# Reading a minibinder's interface with ribosome-binding factor A

The target is ribosome-binding factor A from the Patescibacteria group: MKNISRHKDEKMVSLISRFAAEYFNLESNKDSLITVTRTDVLDRGRRALVYFTALPKEKEAAVLEFAKRRKRDFRQFIMGKKSFGFVPRIDFCIDEGEHNRQRIDELSNES

The starting minibinder is: MLKVTEKNIEKAKEVIKKFTPEAEVLEIKALPEIEPSPSPPFKYVFDAYLVLKFPDYIDQYEAHIYLDENGEPEGMNMERLQRPLQ

Modelled complex:
Amino acid sequence: MKNISRHKDEKMVSLISRFAAEYFNLESNKDSLITVTRTDVLDRGRRALVYFTALPKEKEAAVLEFAKRRKRDFRQFIMGKKSFGFVPRIDFCIDEGEHNRQRIDELSNES
Amino acid sequence: MLKVTEKNIEKAKEVIKKFTPEAEVLEIKALPEIEPSPSPPFKYVFDAYLVLKFPDYIDQYEAHIYLDENGEPEGMNMERLQRPLQ
Repeated sequence: MKNISRHKDEKMVSLISRFAAEYFNLESNKDSLITVTRTDVLDRGRRALVYFTALPKEKEAAVLEFAKRRKRDFRQFIMGKKSFGFVPRIDFCIDEGEHNRQRIDELSNES
Repeated sequence: MLKVTEKNIEKAKEVIKKFTPEAEVLEIKALPEIEPSPSPPFKYVFDAYLVLKFPDYIDQYEAHIYLDENGEPEGMNMERLQRPLQ
């Protein structure tokens, strides 16, 4: 039972990550690079947190606000894909650890 | 039918350098086919596996490069792959 649930979660994580990246391209402009760094599945598969970064970093806050306002639209976008039987509630977070790993501190004059 | 060209690969590298000048592209392996985009405003897409070196680490990504009808990059995104390189 748990192995099946974990396998389902791994597939769900992979698909949500890909669809989030695709969705950002539909709704953001071509002036930023968006990286989905991880997706956590919570609450026995009923919730998912999508972590991302955006470059240049100054665009990140706007992307996050867009994503938060459009959570329902994103969920509808995923429901239009025929890859899922159940679509979790989706939320978005900046991956602050990824920024530290990428050494982005030199960009901080106006961030 | 449509195949990824060296020009497509060089333009993808240019996009990466534009946004992450501190990163070095150690490896890029594009899948050979350019496919119709699954998302209607974009005309085409191709996928590539990247190995990027940042100052403190190396990681690998799957990138999705979206193209217009002229083959120019219109958008790019990526996801980090699960297994970091040592």

All structures and effects here come from comparing computed predictions, and none is measured.

## 1. R83F

What does R83F do in the loop near the binder's C-terminus? By the model, it makes the design far more likely to bind. The arginine has no lasting partner, whereas phenylalanine lies against E10 and V13 on a target helix, probably burying the valine and the glutamate's carbon stem. The mutation is kept, and this design becomes the baseline for comparison.

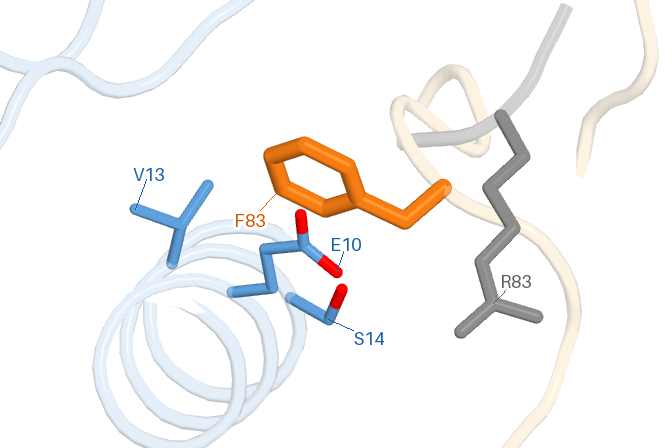
R83F near target E10, V13 and S14, with the old binder laid onto the new pose, the old side chain gray, the new one orange and target residues blue. The close-ups each come from a single predicted structure, whose polar contacts are dashed; the text goes by what most predictions agree on, which may be fewer bonds.

## 2. Y66F

Does removing a hydroxyl from the binder's third strand with Y66F matter? The predicted chance of binding hardly moves. Both rings touch target N25, and phenylalanine also meets target S28, so the hydroxyl seems dispensable here. The baseline keeps Y66.

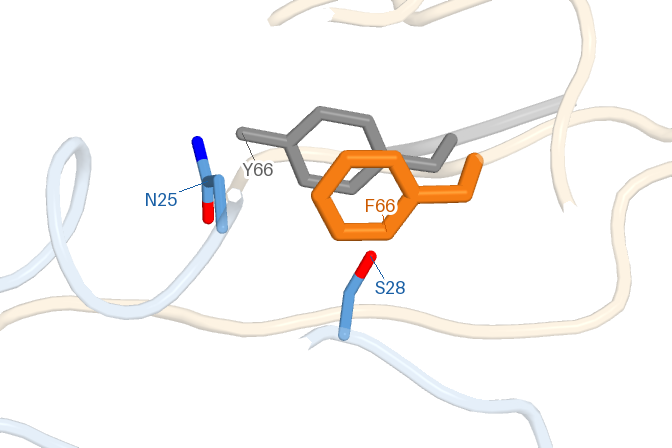
Y66F beside target N25 and S28.

## 3. F83L

Can leucine stand in for the loop's ring in F83L? The model finds this variant far less likely to bind. Leucine is hydrophobic too, but it loses the contacts with target E10 and V13, which suggests that reach and shape count here. F83 stays.

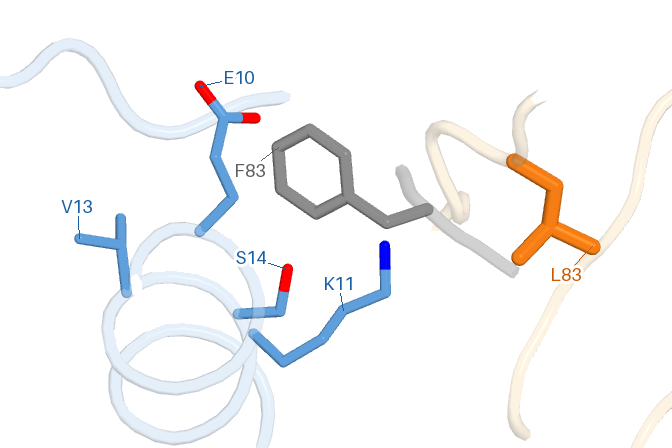
F83L with target E10, K11, V13 and S14.

## 4. R80A and F83N

What happens when R80A, in the binder's fourth strand, comes with F83N? Binding becomes far less likely in the model, and the pose shifts. Alanine keeps the backbone hydrogen bond with target V36 and still touches T37, but loses arginine's bond to the T37 backbone. The small, polar asparagine gives up target E10 and V13. The two effects cannot be separated, and neither mutation is kept.

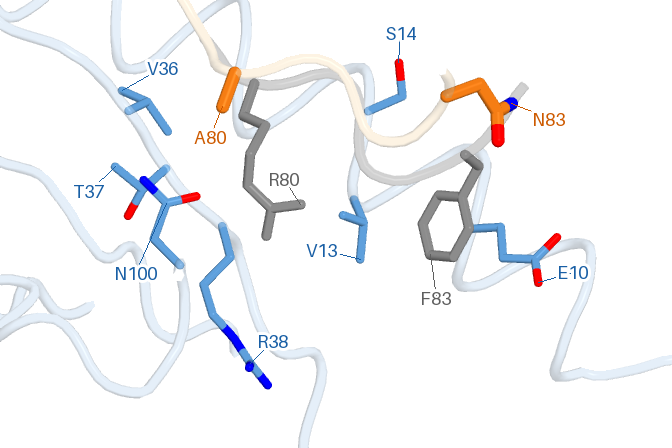
R80A and F83N with target residues including E10, V13, V36 and T37.

## 5. N77L

How does the fourth strand take N77L? The design is far less likely to bind, by the model. Asparagine hydrogen-bonds to the backbone of target I34, which a leucine side chain cannot do. That may be the cause, but the variant cannot be placed reliably on the target, so its contacts are unknown. N77 remains.

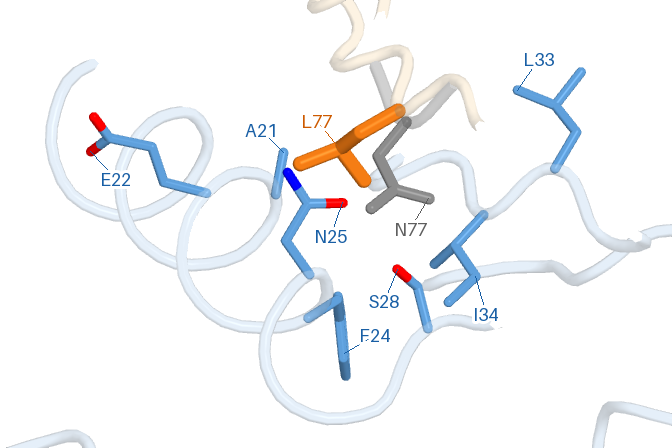
N77L laid onto the earlier design's pose, near target A21, N25, S28 and I34.

## 6. D56K

What about reversing a charge in a binder loop with D56K? The model rates binding about as likely as before. Aspartate only grazes target I104 and lysine finds no regular partner, so the position appears peripheral. The baseline is unchanged.

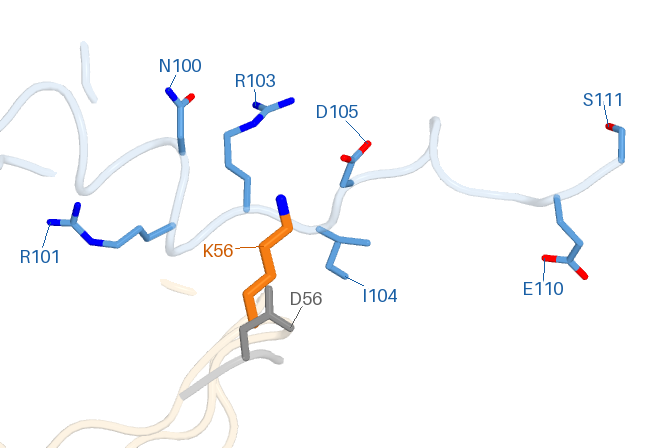
D56K near target R101, R103, I104 and D105.

## 7. T20L

What follows from T20L, in the loop after the binder's first helix? Binding is predicted to be more likely. Threonine just brushes target L55, while leucine rests against both L33 and L55. A larger, nonpolar side chain plausibly suits this pair of target leucines. T20L joins R83F in the baseline.

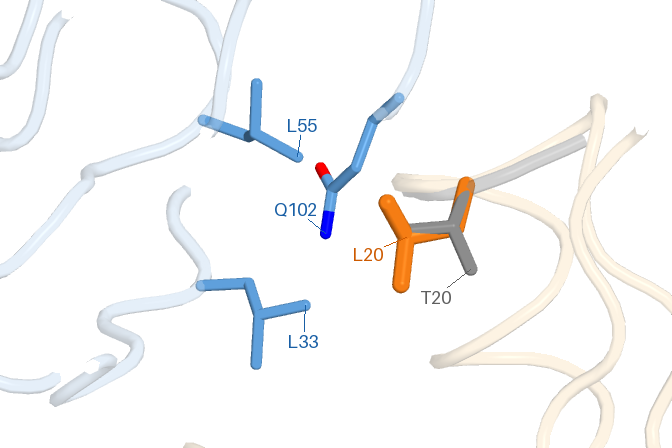
T20L with target L33, L55 and Q102.

## 8. K18I

And a hydrophobic mutation nearby, K18I in the first helix? This one is less likely to bind, by the model. Lysine donates a hydrogen bond to the backbone of target K30, whereas isoleucine has no side-chain donor and makes no lasting contact. Losing that tether probably explains the result, and K18 is retained.

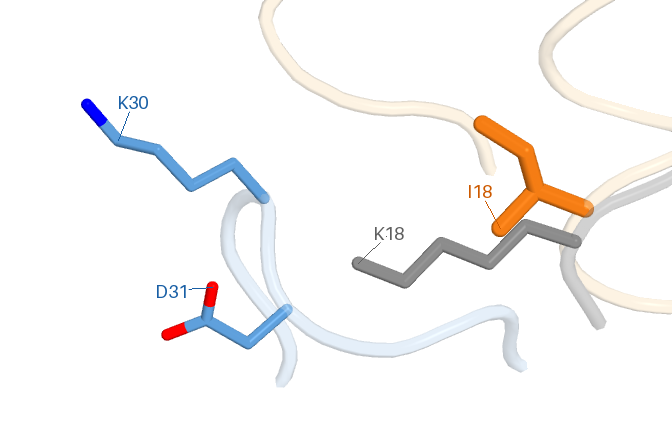
K18I beside target K30 and D31.

## 9. E79Q

Does it matter if E79Q removes a charge from the fourth strand? The modelled likelihood of binding is essentially unchanged. Glutamine touches target S17, R18, A21 and V36 just as glutamate does, so the charge seems to add little, even beside an arginine. The baseline keeps E79.

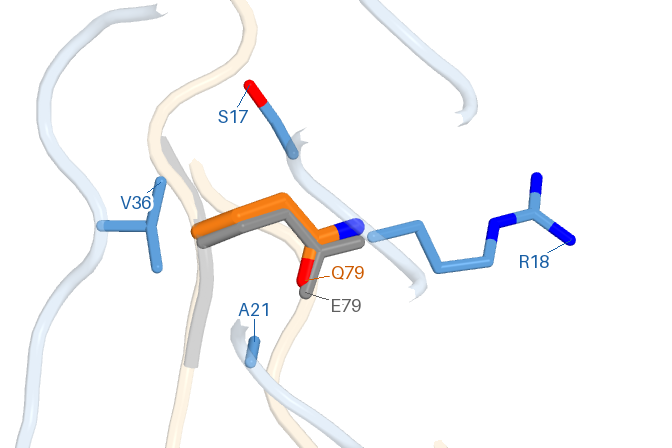
E79Q against target S17, R18, A21 and V36.

## 10. E79P

What if the same position takes proline, as E79P? The model makes binding far less likely. Contact with target A21 survives, but S17, R18 and V36 are lost. Proline is short and lacks a backbone NH, so it may both uncover this patch and distort the binder strand that pairs with the target. It is set aside.

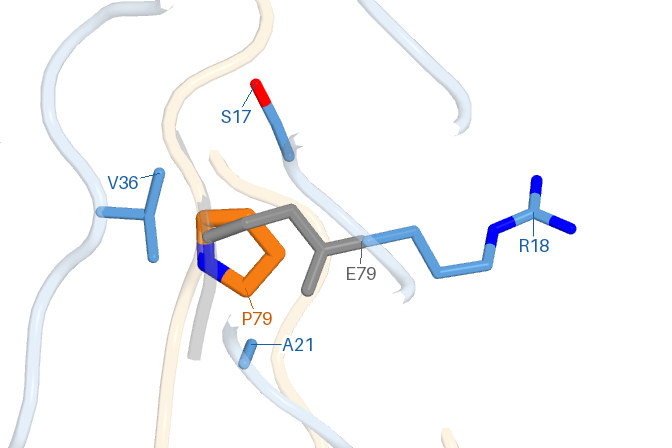
E79P with target S17, R18, A21 and V36.

## 11. R80K and Q82A

How do R80K and, in the following loop, Q82A fare together? The pair is far less likely to bind, according to the model. Lysine keeps the backbone pairing with target V36 and gains a salt bridge to E98, but sits near the like charge of R101 and loses the hydrogen bond to the T37 backbone. Alanine gives up glutamine's contact with target R38 and its bond to the T39 backbone. Either mutation could be responsible, and neither is kept.

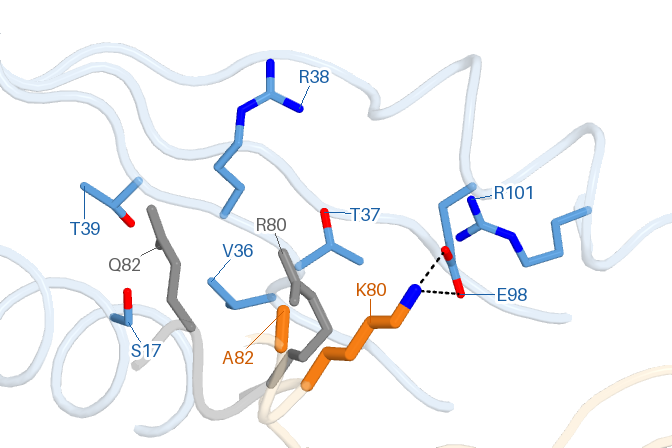
R80K and Q82A among target V36, T37, R38, T39, E98 and R101.

## 12. E79Y

Does a ring suit the fourth strand in E79Y? On this baseline, predicted binding becomes less likely. Tyrosine meets the same target residues as glutamate: S17, R18, A21 and V36. Elsewhere, target N25 trades a hydrogen bond with binder S39 for bonds with binder Y66 and N77, but the contacts give no clear explanation. E79 stays in the baseline.

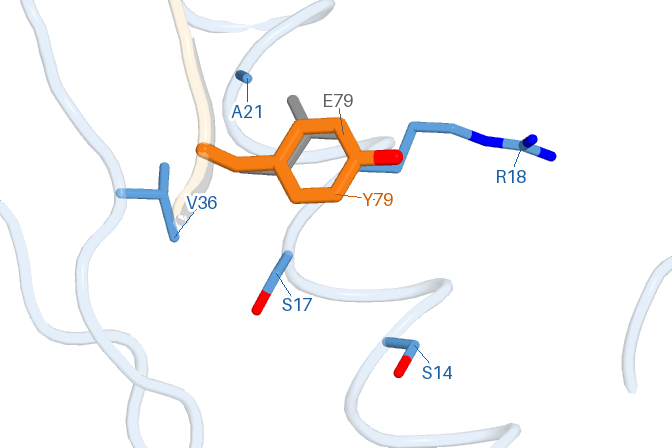
E79Y with target S14, S17, R18, A21 and V36.

## 13. E79Q and Q82T

What changes when E79Q is paired with Q82T? By the model, binding is far less likely. Threonine holds neither target R38 nor the T39 backbone, and binder Q79 now loses target S17 and V36. Since E79Q alone is neutral, the cost probably comes from shortening residue 82, by itself or in this combination. Both are dropped.

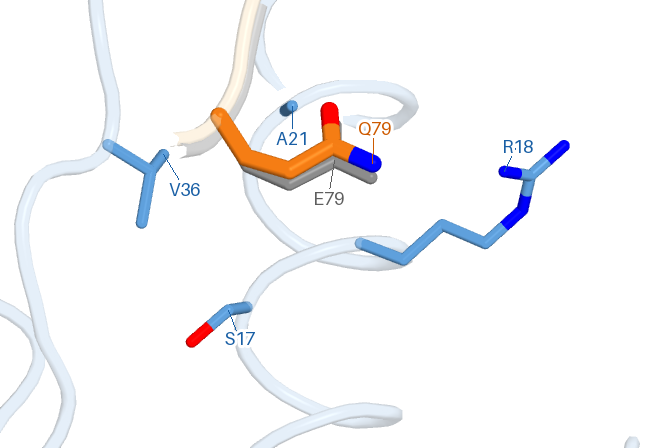
The E79Q mutation of this pair, near target S17, R18, A21 and V36.

## 14. Y57Q and N77H

What do Y57Q in the third strand and N77H in the fourth do together? They leave the design far less likely to bind in the model. Glutamine still touches target R101 but lacks tyrosine's hydrogen bond to E98. Histidine lies against target A21, E22 and N25, without asparagine's bonds to S28 and the A21 backbone. Lost hydrogen bonds at either site could account for this, and the baseline stands.

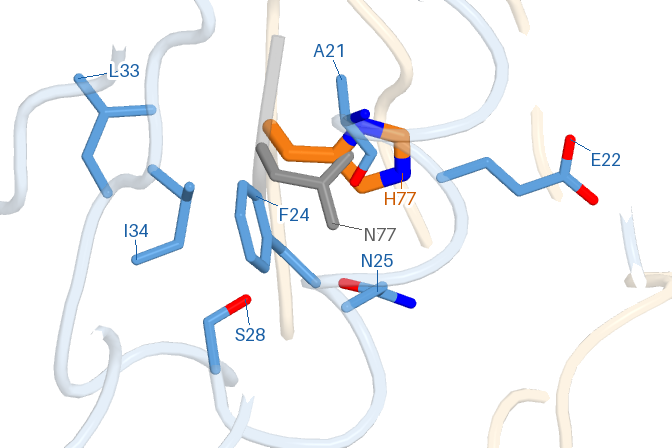
N77H near target A21, E22, N25, S28 and I34.

## 15. F83D

Can the C-terminal loop take an acid, as in F83D? The predicted chance of binding falls steeply. Aspartate keeps neither of the ring's contacts. It offers target V13 little nonpolar surface and may be repelled by target E10, so F83 is retained.

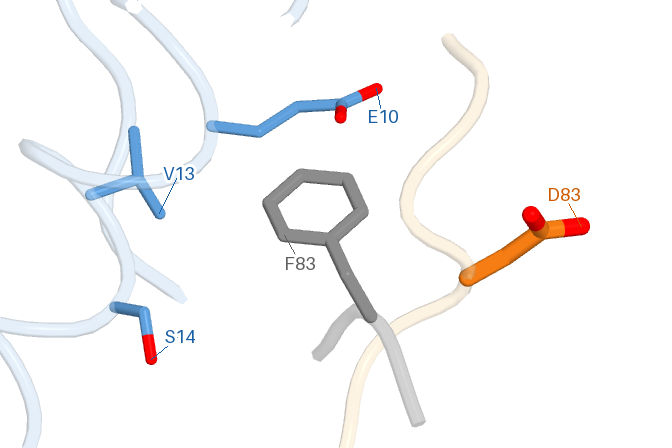
F83D beside target E10, V13 and S14.

## 16. M78Q and Q82A

How does M78Q, in the fourth strand, fare alongside Q82A? The model judges this design far less likely to bind. Binder Q78 preserves the backbone pairing with target I34 and V36 and adds a hydrogen bond to T35, but loses methionine's hydrophobic contact with L33. Binder A82 again lets go of target R38 and T39. The trial isolates neither loss, and both mutations are discarded.

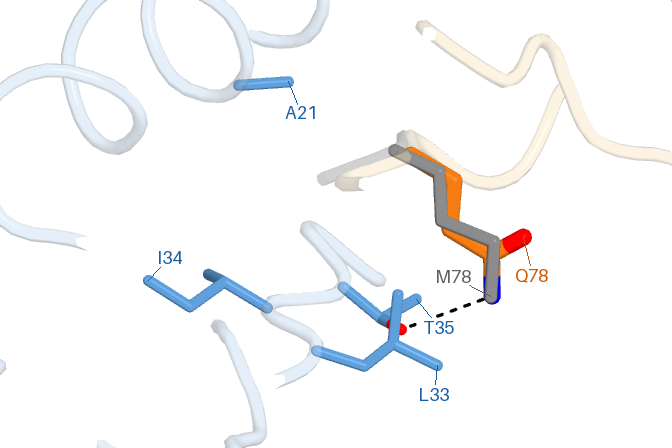
M78Q with target A21, L33, I34 and T35.

## 17. F83W

What does a larger ring do in F83W? Binding is far less likely, by the model. Tryptophan still touches target E10 and V13, so its own contacts do not explain the drop. Binder H64 and E79 both lose target A21, hinting that the extra bulk disturbs the fit elsewhere. The baseline keeps F83.

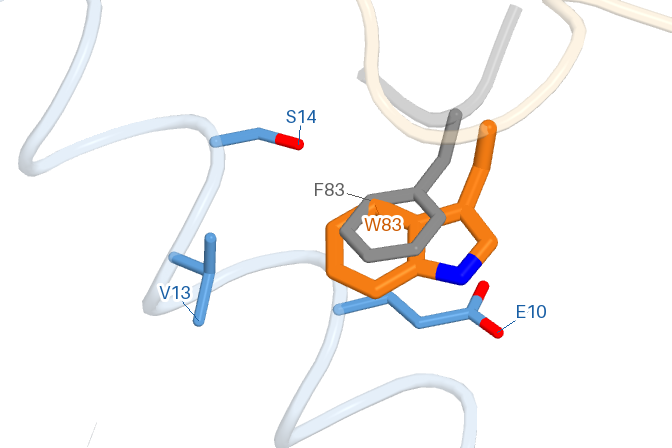
F83W against target E10, V13 and S14.

## 18. E79Y and F83Y

What about tyrosine in both strand and loop, with E79Y and F83Y? The model finds the pair less likely to bind. Binder Y79 retains target S17, R18, A21 and V36, and binder Y83 retains target E10 and V13. E79Y alone has a similar outcome, so the new hydroxyl at 83 cannot be assigned the blame. The pair is not adopted.

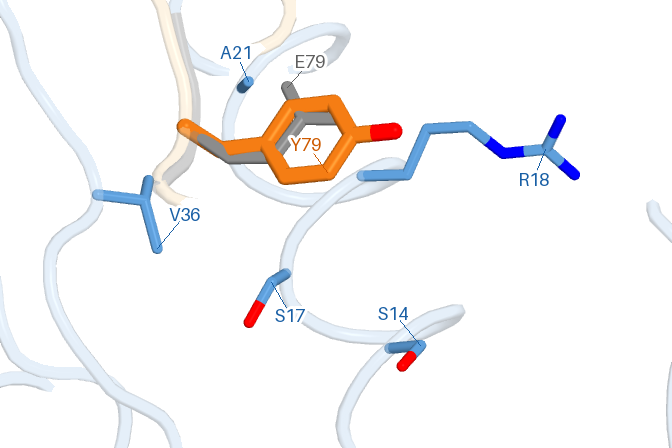
E79Y, from the pairing with F83Y, near target S14, S17, R18, A21 and V36.

## 19. Y66F and E79Y

How do the strand mutations Y66F and E79Y behave in combination? Together they make the design more likely to bind, by the model. Binder F66 touches target S28 as well as N25, while binder Y79 keeps target S17, R18, A21 and V36. A binder loop also rearranges its contacts: P38 meets target N25, F42 reaches target N29, and S39 moves its hydrogen bond from target N25 to the L26 backbone.

Y66F alone is neutral on an earlier baseline and E79Y alone is unfavorable, so the benefit seems to depend on context, though the contacts do not settle how. Both mutations are kept.

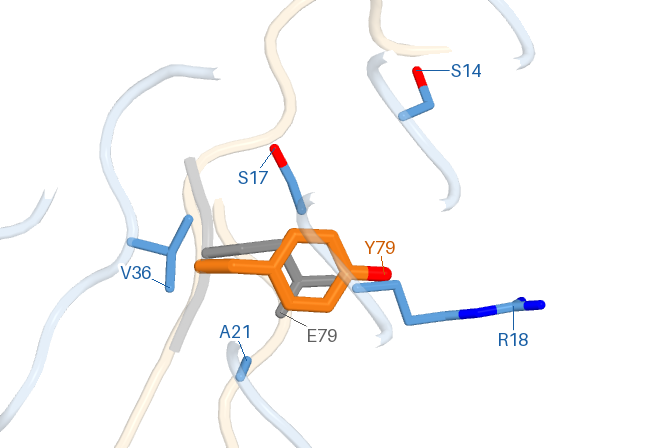
E79Y, from the pairing with Y66F, near target S14, S17, R18, A21 and V36.

## What this target wants from a binder

The best design carries T20L, Y66F, E79Y and R83F: MLKVTEKNIEKAKEVIKKFLPEAEVLEIKALPEIEPSPSPPFKYVFDAYLVLKFPDYIDQYEAHIFLDENGEPEGMNMYRLQFPLQ

Its interface is predicted with confidence, and by the model it is far more likely to bind than the start.

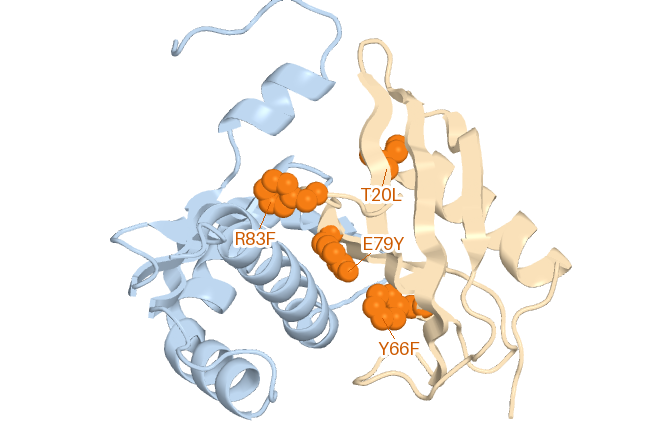
The whole final complex, with the target pale blue, the binder pale orange and the side chains that differ from the start as orange spheres.

The predictions favor a binder strand that pairs with target I34 and V36 through the backbones of M78 and R80, flanked by hydrophobic contacts. The clearest preference is for phenylalanine at binder position 83, against target E10 and V13. Leucine is favored at 20, where it joins binder F19, M76 and M78 around target L33. Phenylalanine at 66 and tyrosine at 79 are favored as a pair.

They also favor keeping side chains that hydrogen-bond to the target's backbone: binder K18, N77 and probably Q82. The case for retaining binder Y57, M78 and R80 rests only on combined mutations, and charge seems to matter little at 56 and 79.

The changes to avoid, by these predictions, are proline at 79 in the pairing strand, hydrophobic replacements for K18 or N77, and a smaller, charged or much bulkier residue at 83.